A nanobody on a 5-oxoprolinase subunit B family protein, residue by residue

The surface covered here is a patch of strands with loops along its edges, and its character is mostly aromatic. Phenylalanines, tyrosines and a tryptophan give it a greasy, flat-sided middle, while an arginine and an aspartate in the loops add charge of both signs. One strand also offers its backbone to any binder side chain that can hydrogen-bond. The target is a 5-oxoprolinase subunit B family protein from Actinomycetes, and the sequence used may be one domain of it. The binder is a nanobody, a single antibody domain that reaches its target mainly through three loops, CDR1 to CDR3. Every structure and every verdict on binding below was computed, and nothing was measured in a laboratory. Residues are numbered sequentially along each chain as shown.

Target sequence: MTFAPGAGGVVRRLIGETLAGLDGDGAGAARAAGALVTIPVRYDGPDLAEVARRSGLTAAEVVSRHCAPTYVAEFIGFAPGFAYLGGLDPALRLPRLESPRTRVPAGAVGIAGDYTAVYPRPSPGGWLLLGTTTMTLFDLAEDPPTPLRAGARVRFEAIG

Starting nanobody: EVQLVESGGGLVQAGGSLRLSCAASGFTSSNRVSTWYRQAPGKEREWVAAITPIGSASYADSVKGRFTISRDNSKNTVYLQMNSLKPEDTAVYYCNVLEMEGDDIREKYWGQGTQVTVSS

The two are predicted to dock like this:
Amino acid sequence: MTFAPGAGGVVRRLIGETLAGLDGDGAGAARAAGALVTIPVRYDGPDLAEVARRSGLTAAEVVSRHCAPTYVAEFIGFAPGFAYLGGLDPALRLPRLESPRTRVPAGAVGIAGDYTAVYPRPSPGGWLLLGTTTMTLFDLAEDPPTPLRAGARVRFEAIG
Amino acid sequence: EVQLVESGGGLVQAGGSLRLSCAASGFTSSNRVSTWYRQAPGKEREWVAAITPIGSASYADSVKGRFTISRDNSKNTVYLQMNSLKPEDTAVYYCNVLEMEGDDIREKYWGQGTQVTVSS
């Protein structure tokens, strides 16, 4: 299916929620702001071994260090549901690929520079891919359509 | 040469207000995310607020409702209006700018910081 019919309405609502709603309704915001989004990840990404090599870590150490922080969605950019998650371990702060992939699948978990993110839909991209998640991060049929609003707290959990 | 200059810091009593400015020069693209971070003595640097090229603002929980980030493109300046200041807001505040291209962060720039001190 496509996003075109009604996508404009949802996009306006998401933008409005980003500009107004994520500053939090005072009484309820404390509880909502404390909510932690846990993203299950299979660390089967094509760049995991290269990240390990460049960082001087084992693959298991890359996974452990990627899972350890609680990240903050500092901003939404590039595409709806693409949250730039700050807090990446310094050892994992590597530049993106020189030659980006023509197609990165939805659910791909990547790192680039100071940030980690999950691609919400297929797109070209040069982030170093550590793994994949089957968790839906943008779905117009949901309310809200993404759990990753600006300011959200996020952790990754390795699955088997 | 890219330069970021923070200003507007100072000493203020609890409950007071300050407006920080981050003036930018030397950039060739307006596709920039501007971010304020702060670092209190003995603590790690923490994210405070960000504003995207389309004007979407975001805030850390600790400052929501008290701080407002905004941008004046005609002056290449980003502001942080800080109201209802608390002693816990005492820190050096740093302006950070990310030059964006698609999903890529092409470059990252830091200012030198401006001191904010909130007395009780």
């Amino acid at each position: 299916m496509t996003f075109a019919p009604g996508a404009g309405g949802v996009v306006r609502r998401l933008i409005g929620e980003t500009l107004a709603g994520l500053d939090g309704d005072g009484a309820g915001a404390a509880r909502a702001a404390g909510a932690l989004v846990t993203i299950p990840v299979r660390y089967d990404g094509p760049d995991l071994a290269e990240v390990a090599r460049r960082s001087g870590l084992t693959a298991a150490e890359v996974v452990s260090r990627h899972c350890a922080p609680t990240y903050v969605a500092e901003f939404i950019g590039f595409a709806p549901g693409f949250a730039y998650l700050g807090g990446l371990d310094p050892a994992l702060r590597l530049p993106r690929l020189e030659s980006p992939r023509t197609r990165v699948p939805a659910g791909a978990v990547g790192i680039a520079g100071d940030y980690t993110a999950v691609y919400p839909r297929p797109s070209p991209g040069g982030w170093l891919l550590l793994g994949t998640t089957t968790m839906t991060l943008f779905d117009l049929a949901e309310d809200p359509p993404t759990p990753l609003r600006a300011g959200a707290r996020v952790r990754f959990e390795a699955i088997g | 040469e890219v330069q970021l200059v923070e200003s507007g810091g100072g000493l203020v009593q609890a409950g007071g207000s300050l407006r920080l400015s981050c003036a930018a020069s030397g950039f060739t693209s307006s596709n920039r995310v501007s971010t304020w971070y702060r670092q209190a003595p003995g603590k790690e640097r923490e994210w405070v607020a960000a504003i995207t090229p389309i004007g979407s603002a975001s805030y850390a929980d600790s400052v929501k409702g008290r701080f407002t980030i905004s941008r004046d493109n005609s002056k290449n300046t980003v502001y942080l209006q800080m109201n209802s200041l608390k002693p816990e807001d005492t820190a050096v505040y740093y302006c950070n700018v990310l030059e964006m291209e698609g999903d890529d962060i092409r470059e990252k720039y830091w200012g030198q910081g401006t001191q904010v001190t909130v007395s009780s």

In the starting model, CDR3 did most of the work. Binder L98, M100 and I105 lay against target F75, Y84 and Y115. Binder D103 paired its charge with target R96 and also contacted F78, Y119 and W127, while D104 made a second salt bridge to R96. K108 formed a salt bridge with target D114. Away from CDR3, V33 in CDR1 rested on F75, S58 in CDR2 hydrogen-bonded to the backbone of E74, and the framework residues Y37 and W47 reached E74 and its neighbors. This was the first working design, and each mutant was compared with the working design of its moment.

The first mutant carried E107K, a reversal of charge near the end of CDR3. The old glutamate had no steady contact with the target. The annotation for E107K read: probably a better binder. The new lysine had no steady contact either, so the contacts do not explain the predicted gain. K107 was carried forward into the working design.

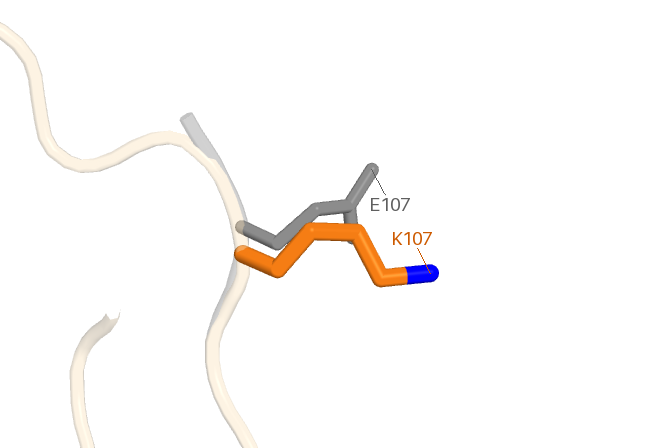
Close-up of E107K, with the old side chain in gray and the new one in orange; target residues are drawn in blue in these views, but none is close enough to appear here. In every panel, a dashed line is a polar contact in that particular model; some don't hold up in repeat predictions, and the text doesn't count them.

The next replacement was M100L, also in CDR3. M100 touched target F75 and Y84 with its long, flexible side chain. Scored as a model, M100L received a neutral verdict. L100 kept F75 but lost Y84. One nonpolar side chain had taken the place of another on a greasy surface, which probably accounts for the small effect. M100 stayed.

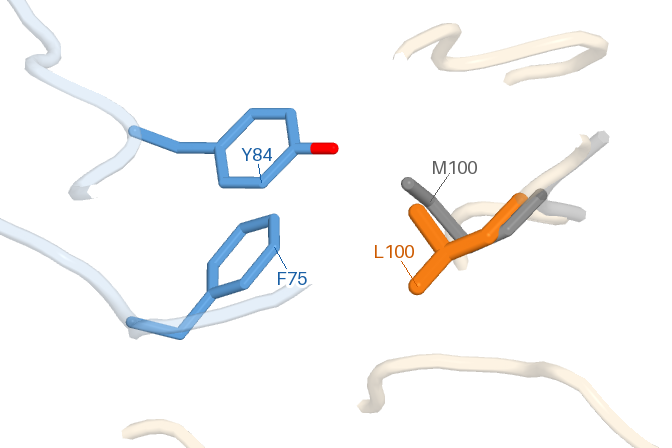
Close-up of M100L beside target residues F75 and Y84.

K108S removed a positive charge from the end of CDR3. K108 had been held in a salt bridge with target D114. The predicted consequence of K108S was preserved binding. S108 made no steady contact, and the pose shifted somewhat. The salt bridge was perhaps worth little overall, since charged groups must give up water to pair. The working design kept its lysine.

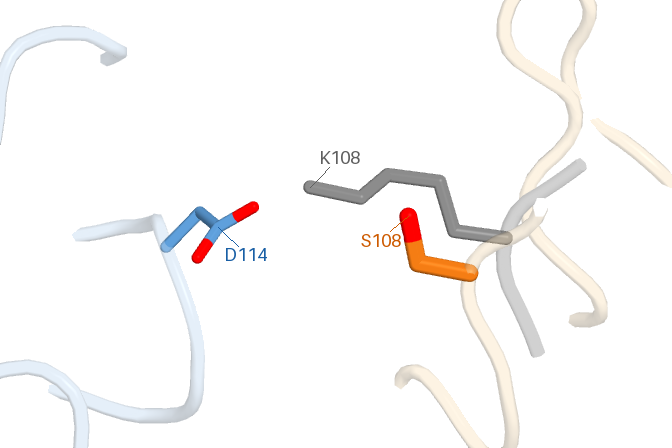
Close-up of K108S beside target residue D114.

D103Y replaced an acid at the center of the interface with a large aromatic residue. D103 paired with target R96, lay against F78 and W127, and hydrogen-bonded to Y119, W127 and the backbone of G126. Its own backbone also bonded to Y84 and W127. The annotation for D103Y: probably a neutral change. In a shifted pose, Y103 lay against A79, F82, Y119 and S123, and its backbone kept the bond to Y84. Binder D104 gained a hydrogen bond to W127. The new aromatic contacts probably made up for the lost charge pair. D103 remained in place.

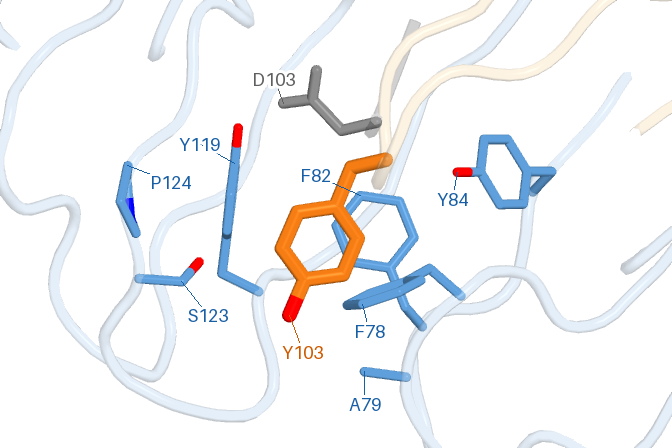
Close-up of D103Y among target residues F78, A79, F82, Y84, Y119, S123 and P124.

S58M moved attention to CDR2. S58 was a small polar residue whose side chain hydrogen-bonded to the backbone of target E74, and it also touched A150. Scored as a model, S58M drew a verdict of heavy loss. M58 lay against I76 instead, and the pose shifted. Binder W47 gave up V72, L98 gave up Y115 and M100 gave up F75, though W47 gained A150 and D61 gained a salt bridge with target R149. Methionine's side chain cannot replace serine's hydrogen bond to the strand, which is a likely part of the cost. The serine was kept.

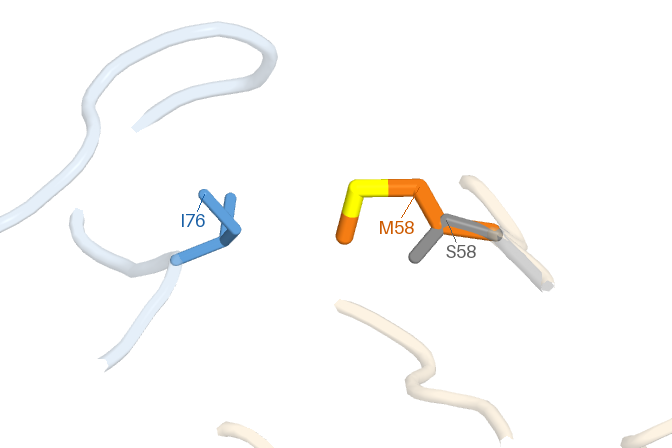
Close-up of S58M beside target residue I76, with the old binder laid onto the new pose.

V33A+Y59D made two replacements at once. V33, in CDR1, rested on target F75, while Y59, in CDR2, only grazed G151. The predicted consequence of V33A+Y59D was much weakened binding. Neither A33 nor D59 made a steady contact. The pose moved, and S58 lost its hydrogen bond to the backbone of E74, although K108 gained one to Y115. Alanine is smaller than valine and offers less to a phenylalanine, while the aspartate put a charge where an aromatic ring had been. Either could have contributed, and this mutant cannot say which mattered. Neither was kept.

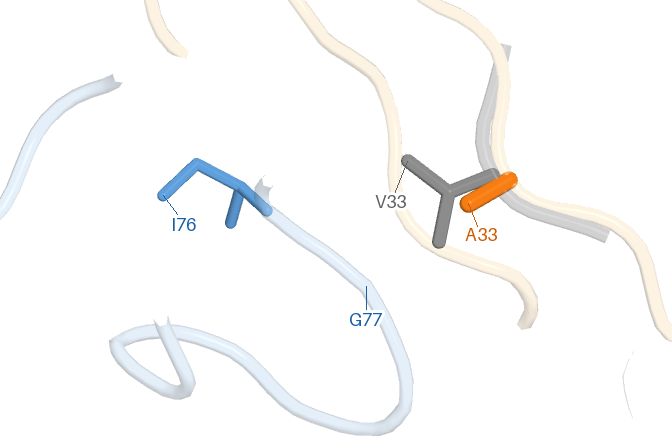
Close-up of V33A from the double mutant, beside target residues I76 and G77, with the old binder laid onto the new pose.

D103N+I105P was another pair, this time within CDR3. D103 had the many contacts already described, including the salt bridge with target R96, and I105 lay against Y84 and Y115. The annotation for D103N+I105P: probably a better binder. N103 kept only its backbone hydrogen bond to Y84, while P105 settled against A112, Y115 and W127. The pose shifted. Binder T52 gained F75 and D61 gained a salt bridge with R149, but M100 lost F75. The broader nonpolar contact at 105 may have helped, though the two replacements came together and the credit cannot be divided. Both N103 and P105 joined K107 in the working design.

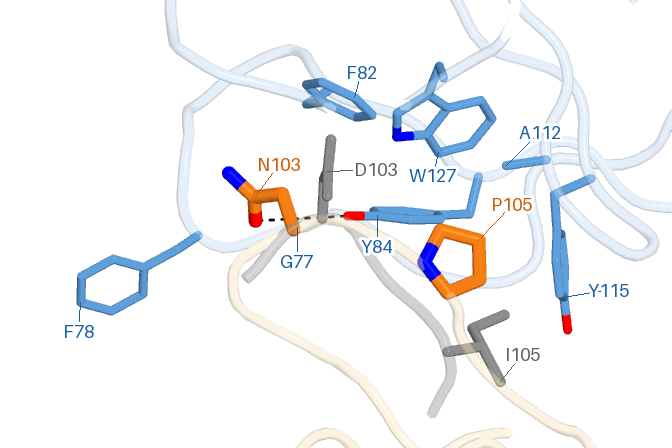
Close-up of D103N+I105P among target residues G77, F78, F82, Y84, A112, Y115 and W127.

N103I+K108R followed. N103 was touching the target only through its backbone, at Y84. K108 now lay against D114 and Y115, with a salt bridge to the first and a hydrogen bond to the second. Scored as a model, N103I+K108R received a neutral verdict. I103 found F78, F82, Y119 and G125, and its backbone bonded to both Y84 and W127. R108 reproduced the lysine's contacts, as one positive side chain standing in for another might. Why the extra nonpolar contact at 103 brought no predicted gain is not clear from the contacts. The working design was unchanged.

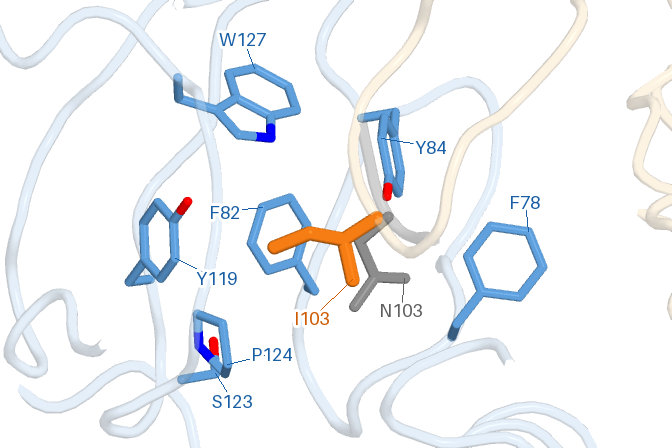
Close-up of N103I from the double mutant, among target residues F78, F82, Y84, Y119, S123, P124 and W127, with the old binder laid onto the new pose.

E101N exchanged an acid for its neutral amide. E101, in CDR3, formed a salt bridge with target R96. The predicted consequence of E101N was weakened binding. N101 made no steady contact. The pose shifted, so that T52 lost F75 and S58 lost its hydrogen bond to the backbone of E74, while W47 and M100 picked up contacts. Losing the charge pair may have contributed, but so may the losses elsewhere. E101 was retained.

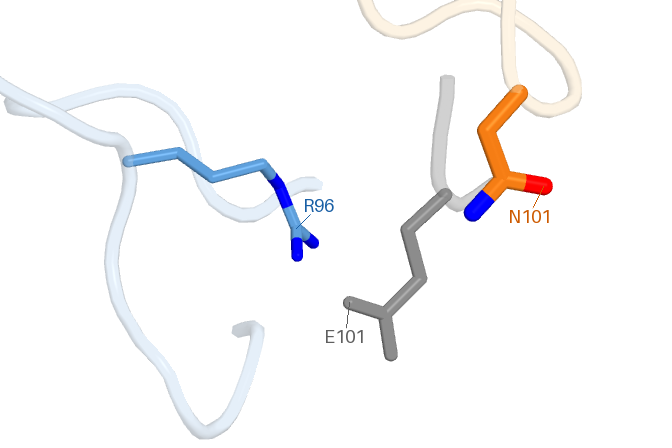
Close-up of E101N beside target residue R96.

P105Y put a large aromatic ring where proline had been. P105 lay against target A112, Y115 and W127. The annotation for P105Y: probably a worse binder. Y105 kept Y115 and added Y84 but lost A112 and W127. In the shifted pose T52 gave up F75 and D61 gave up its salt bridge with R149, while N103 gained F82 and a hydrogen bond to the backbone of A79. The bulkier side chain probably fitted this spot less well. Proline stayed.

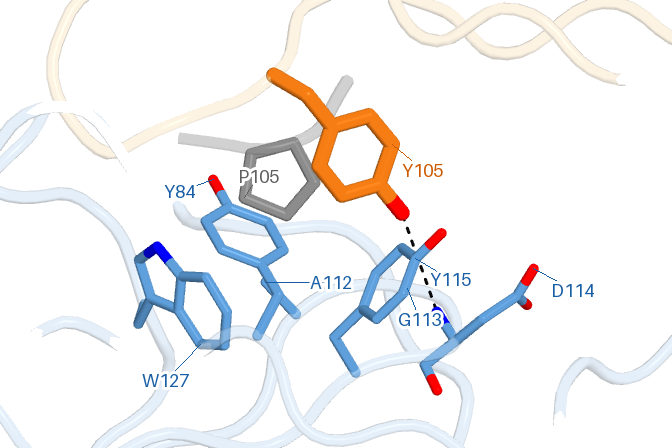
Close-up of P105Y among target residues Y84, A112, G113, D114, Y115 and W127.

K108S then came up again, now in a working design with N103 and P105. K108 still had its salt bridge with target D114 and its contacts with Y115. Scored as a model, K108S earned a verdict of gain. S108 only brushed D114. N103 gained F82, and D61 lost its salt bridge with R149. As before, the lysine's charge pair may have repaid little of the water it cost. That would fit a harmless loss better than a gain, and the contacts do not settle why the same replacement did better here. S108 was carried forward.

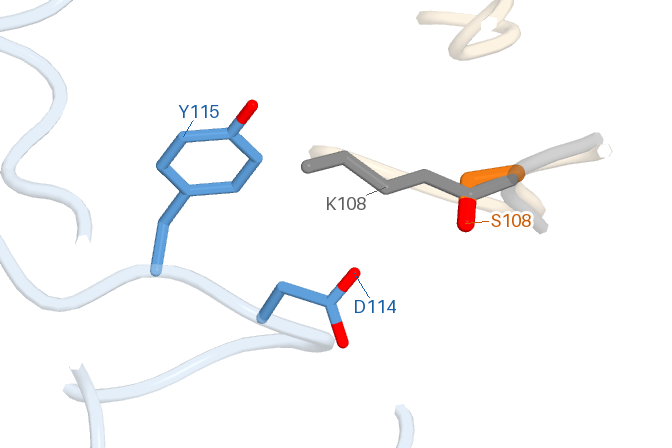
Close-up of K108S beside target residues D114 and Y115.

P105L tried a flexible nonpolar side chain in proline's place. P105 was now touching target Y84, A112, Y115 and W127. The predicted consequence of P105L was weakened binding. L105 touched the same four residues, so a list of contacts at this position cannot explain the drop. The pose shifted, and binder R106 no longer lay against R96. Proline's ring stiffens the backbone and leucine's side chain does not, which may be the difference. P105 was kept.

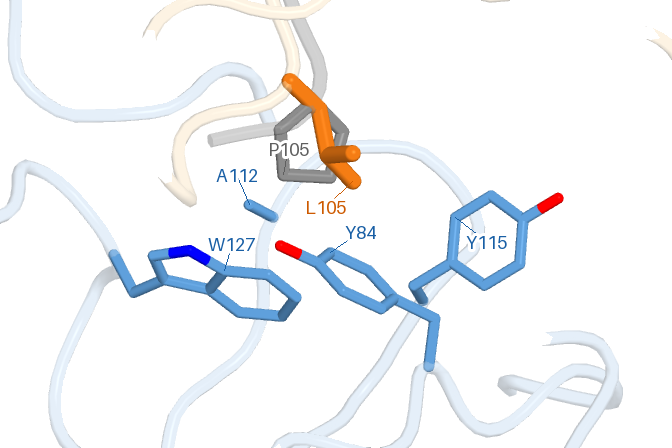
Close-up of P105L among target residues Y84, A112, Y115 and W127.

D104L removed a negative charge from the middle of CDR3. D104 had a salt bridge with target R96, hydrogen bonds to W127 and to the backbone of G126, and close contact with G125. The annotation for D104L: probably a far worse binder. The model no longer settled on a reliable placement, so there are no new contacts to read. Leucine can neither pair with an arginine nor hydrogen-bond through its side chain, and that is the probable reason. The aspartate stayed.

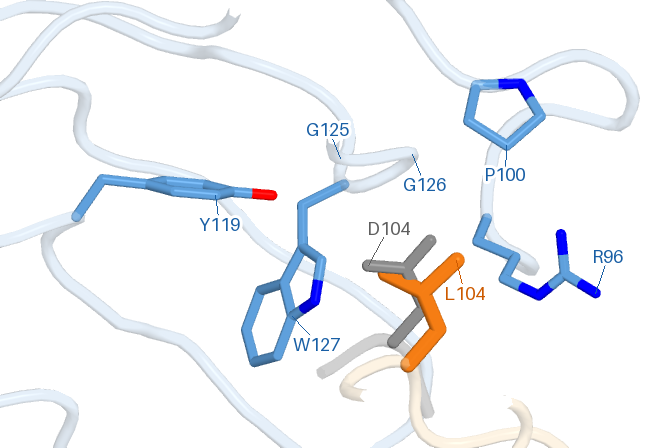
Close-up of D104L among target residues R96, P100, Y119, G125, G126 and W127.

I54T made a residue in CDR2 more polar. I54 had no steady contact with the target. Scored as a model, I54T received a neutral verdict. T54 had no steady contact either, which fits the small effect. I54 was left as it was.

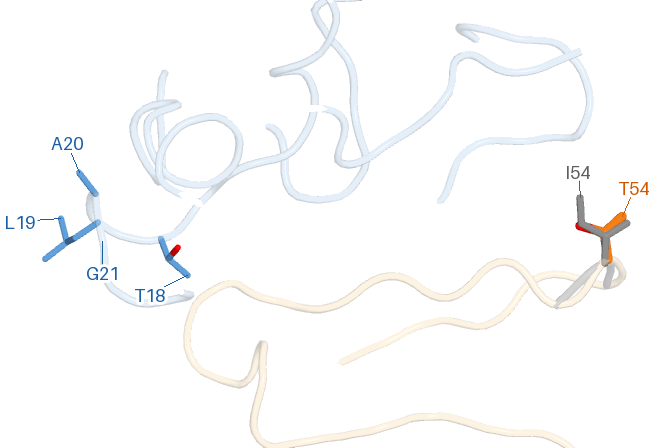
Close-up of I54T near target residues T18, L19, A20 and G21.

E101S returned to the acid that paired with target R96. The predicted consequence of E101S was preserved binding. S101 made no steady contact, so the salt bridge was gone, and binder R45 came near target R93, a pairing of like charges. No wider shift was seen, in contrast to E101N. This suggests that the loss of the salt bridge alone does not decide the outcome. The working design kept E101.

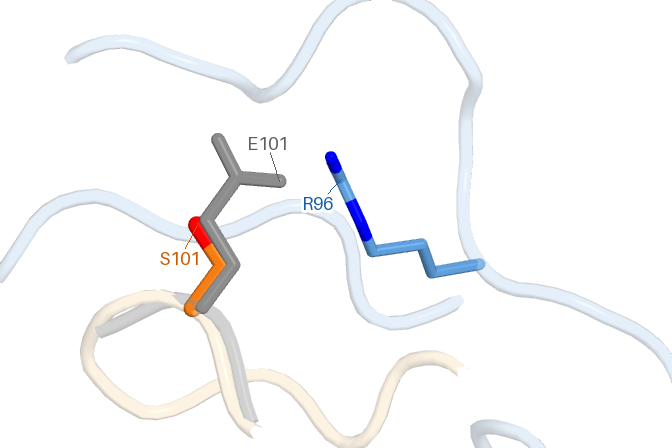
Close-up of E101S beside target residue R96.

S56Q lengthened a polar side chain in CDR2. S56 had no steady contact with the target. The annotation for S56Q: probably a neutral change. Q56 did no more than graze I76, too little contact to expect much from. S56 stayed.

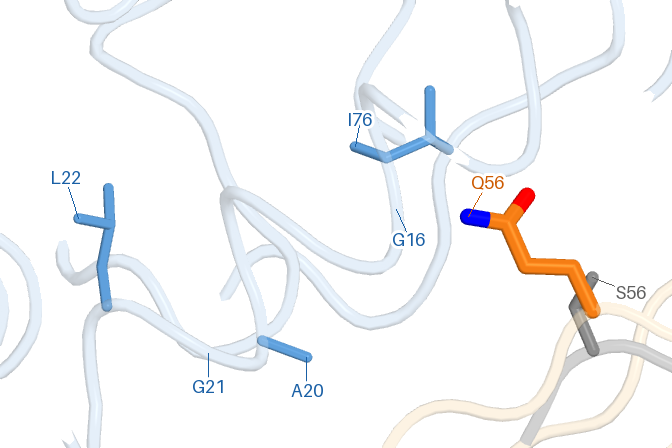
Close-up of S56Q near target residues G16, A20, G21, L22 and I76.

The best design overall was therefore the working design that arose with the second K108S. It differs from the start by D103N, I105P, E107K and K108S, and it is predicted to bind far better than the starting nanobody.

Final nanobody: EVQLVESGGGLVQAGGSLRLSCAASGFTSSNRVSTWYRQAPGKEREWVAAITPIGSASYADSVKGRFTISRDNSKNTVYLQMNSLKPEDTAVYYCNVLEMEGNDPRKSYWGQGTQVTVSS

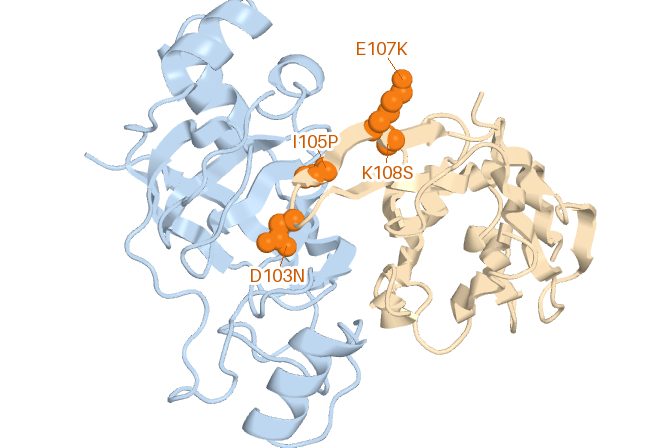
The whole final complex, with the target in pale blue, the binder in pale orange, and the side chains that differ from the start shown as orange spheres.

For this target, the predictions favor a binder that keeps two polar anchors. At 104 they favor an aspartate, which can meet R96, W127 and the backbone of G126; leucine there was predicted to be very costly. At 58 they favor a small side chain that hydrogen-bonds to the backbone of E74, and a long nonpolar one is best avoided. Position 105 faces Y84, A112, Y115 and W127, and proline was preferred to both tyrosine and leucine. Its advantage over the original isoleucine was never separated from D103N.

Position 103 is more forgiving. Whichever side chain it carried, its backbone kept a hydrogen bond to Y84, so the acid there seems dispensable. At 101, serine was tolerated and asparagine was not, so the salt bridge with R96 looks helpful at most, and glutamate remains a sound choice. At 108, the charge pair with D114 appears unnecessary, and serine was neutral in one setting and favored in another. Lysine was favored over glutamate at 107, for reasons the contacts do not show. Leucine was as acceptable as methionine at 100, and positions 54 and 56 had little influence.

V33 against F75 is worth keeping, with some doubt, because it was tested only alongside Y59D. Y37, W47 and L98 also line the modelled interface, but none of them was varied, so their importance is an expectation from their contacts alone. Broadly, the predictions favor well-fitted nonpolar contact with the aromatic patch, an acid facing R96, and a small polar group on the strand at E74. They warn against trading those polar anchors for grease, and against assuming that every salt bridge earns its place.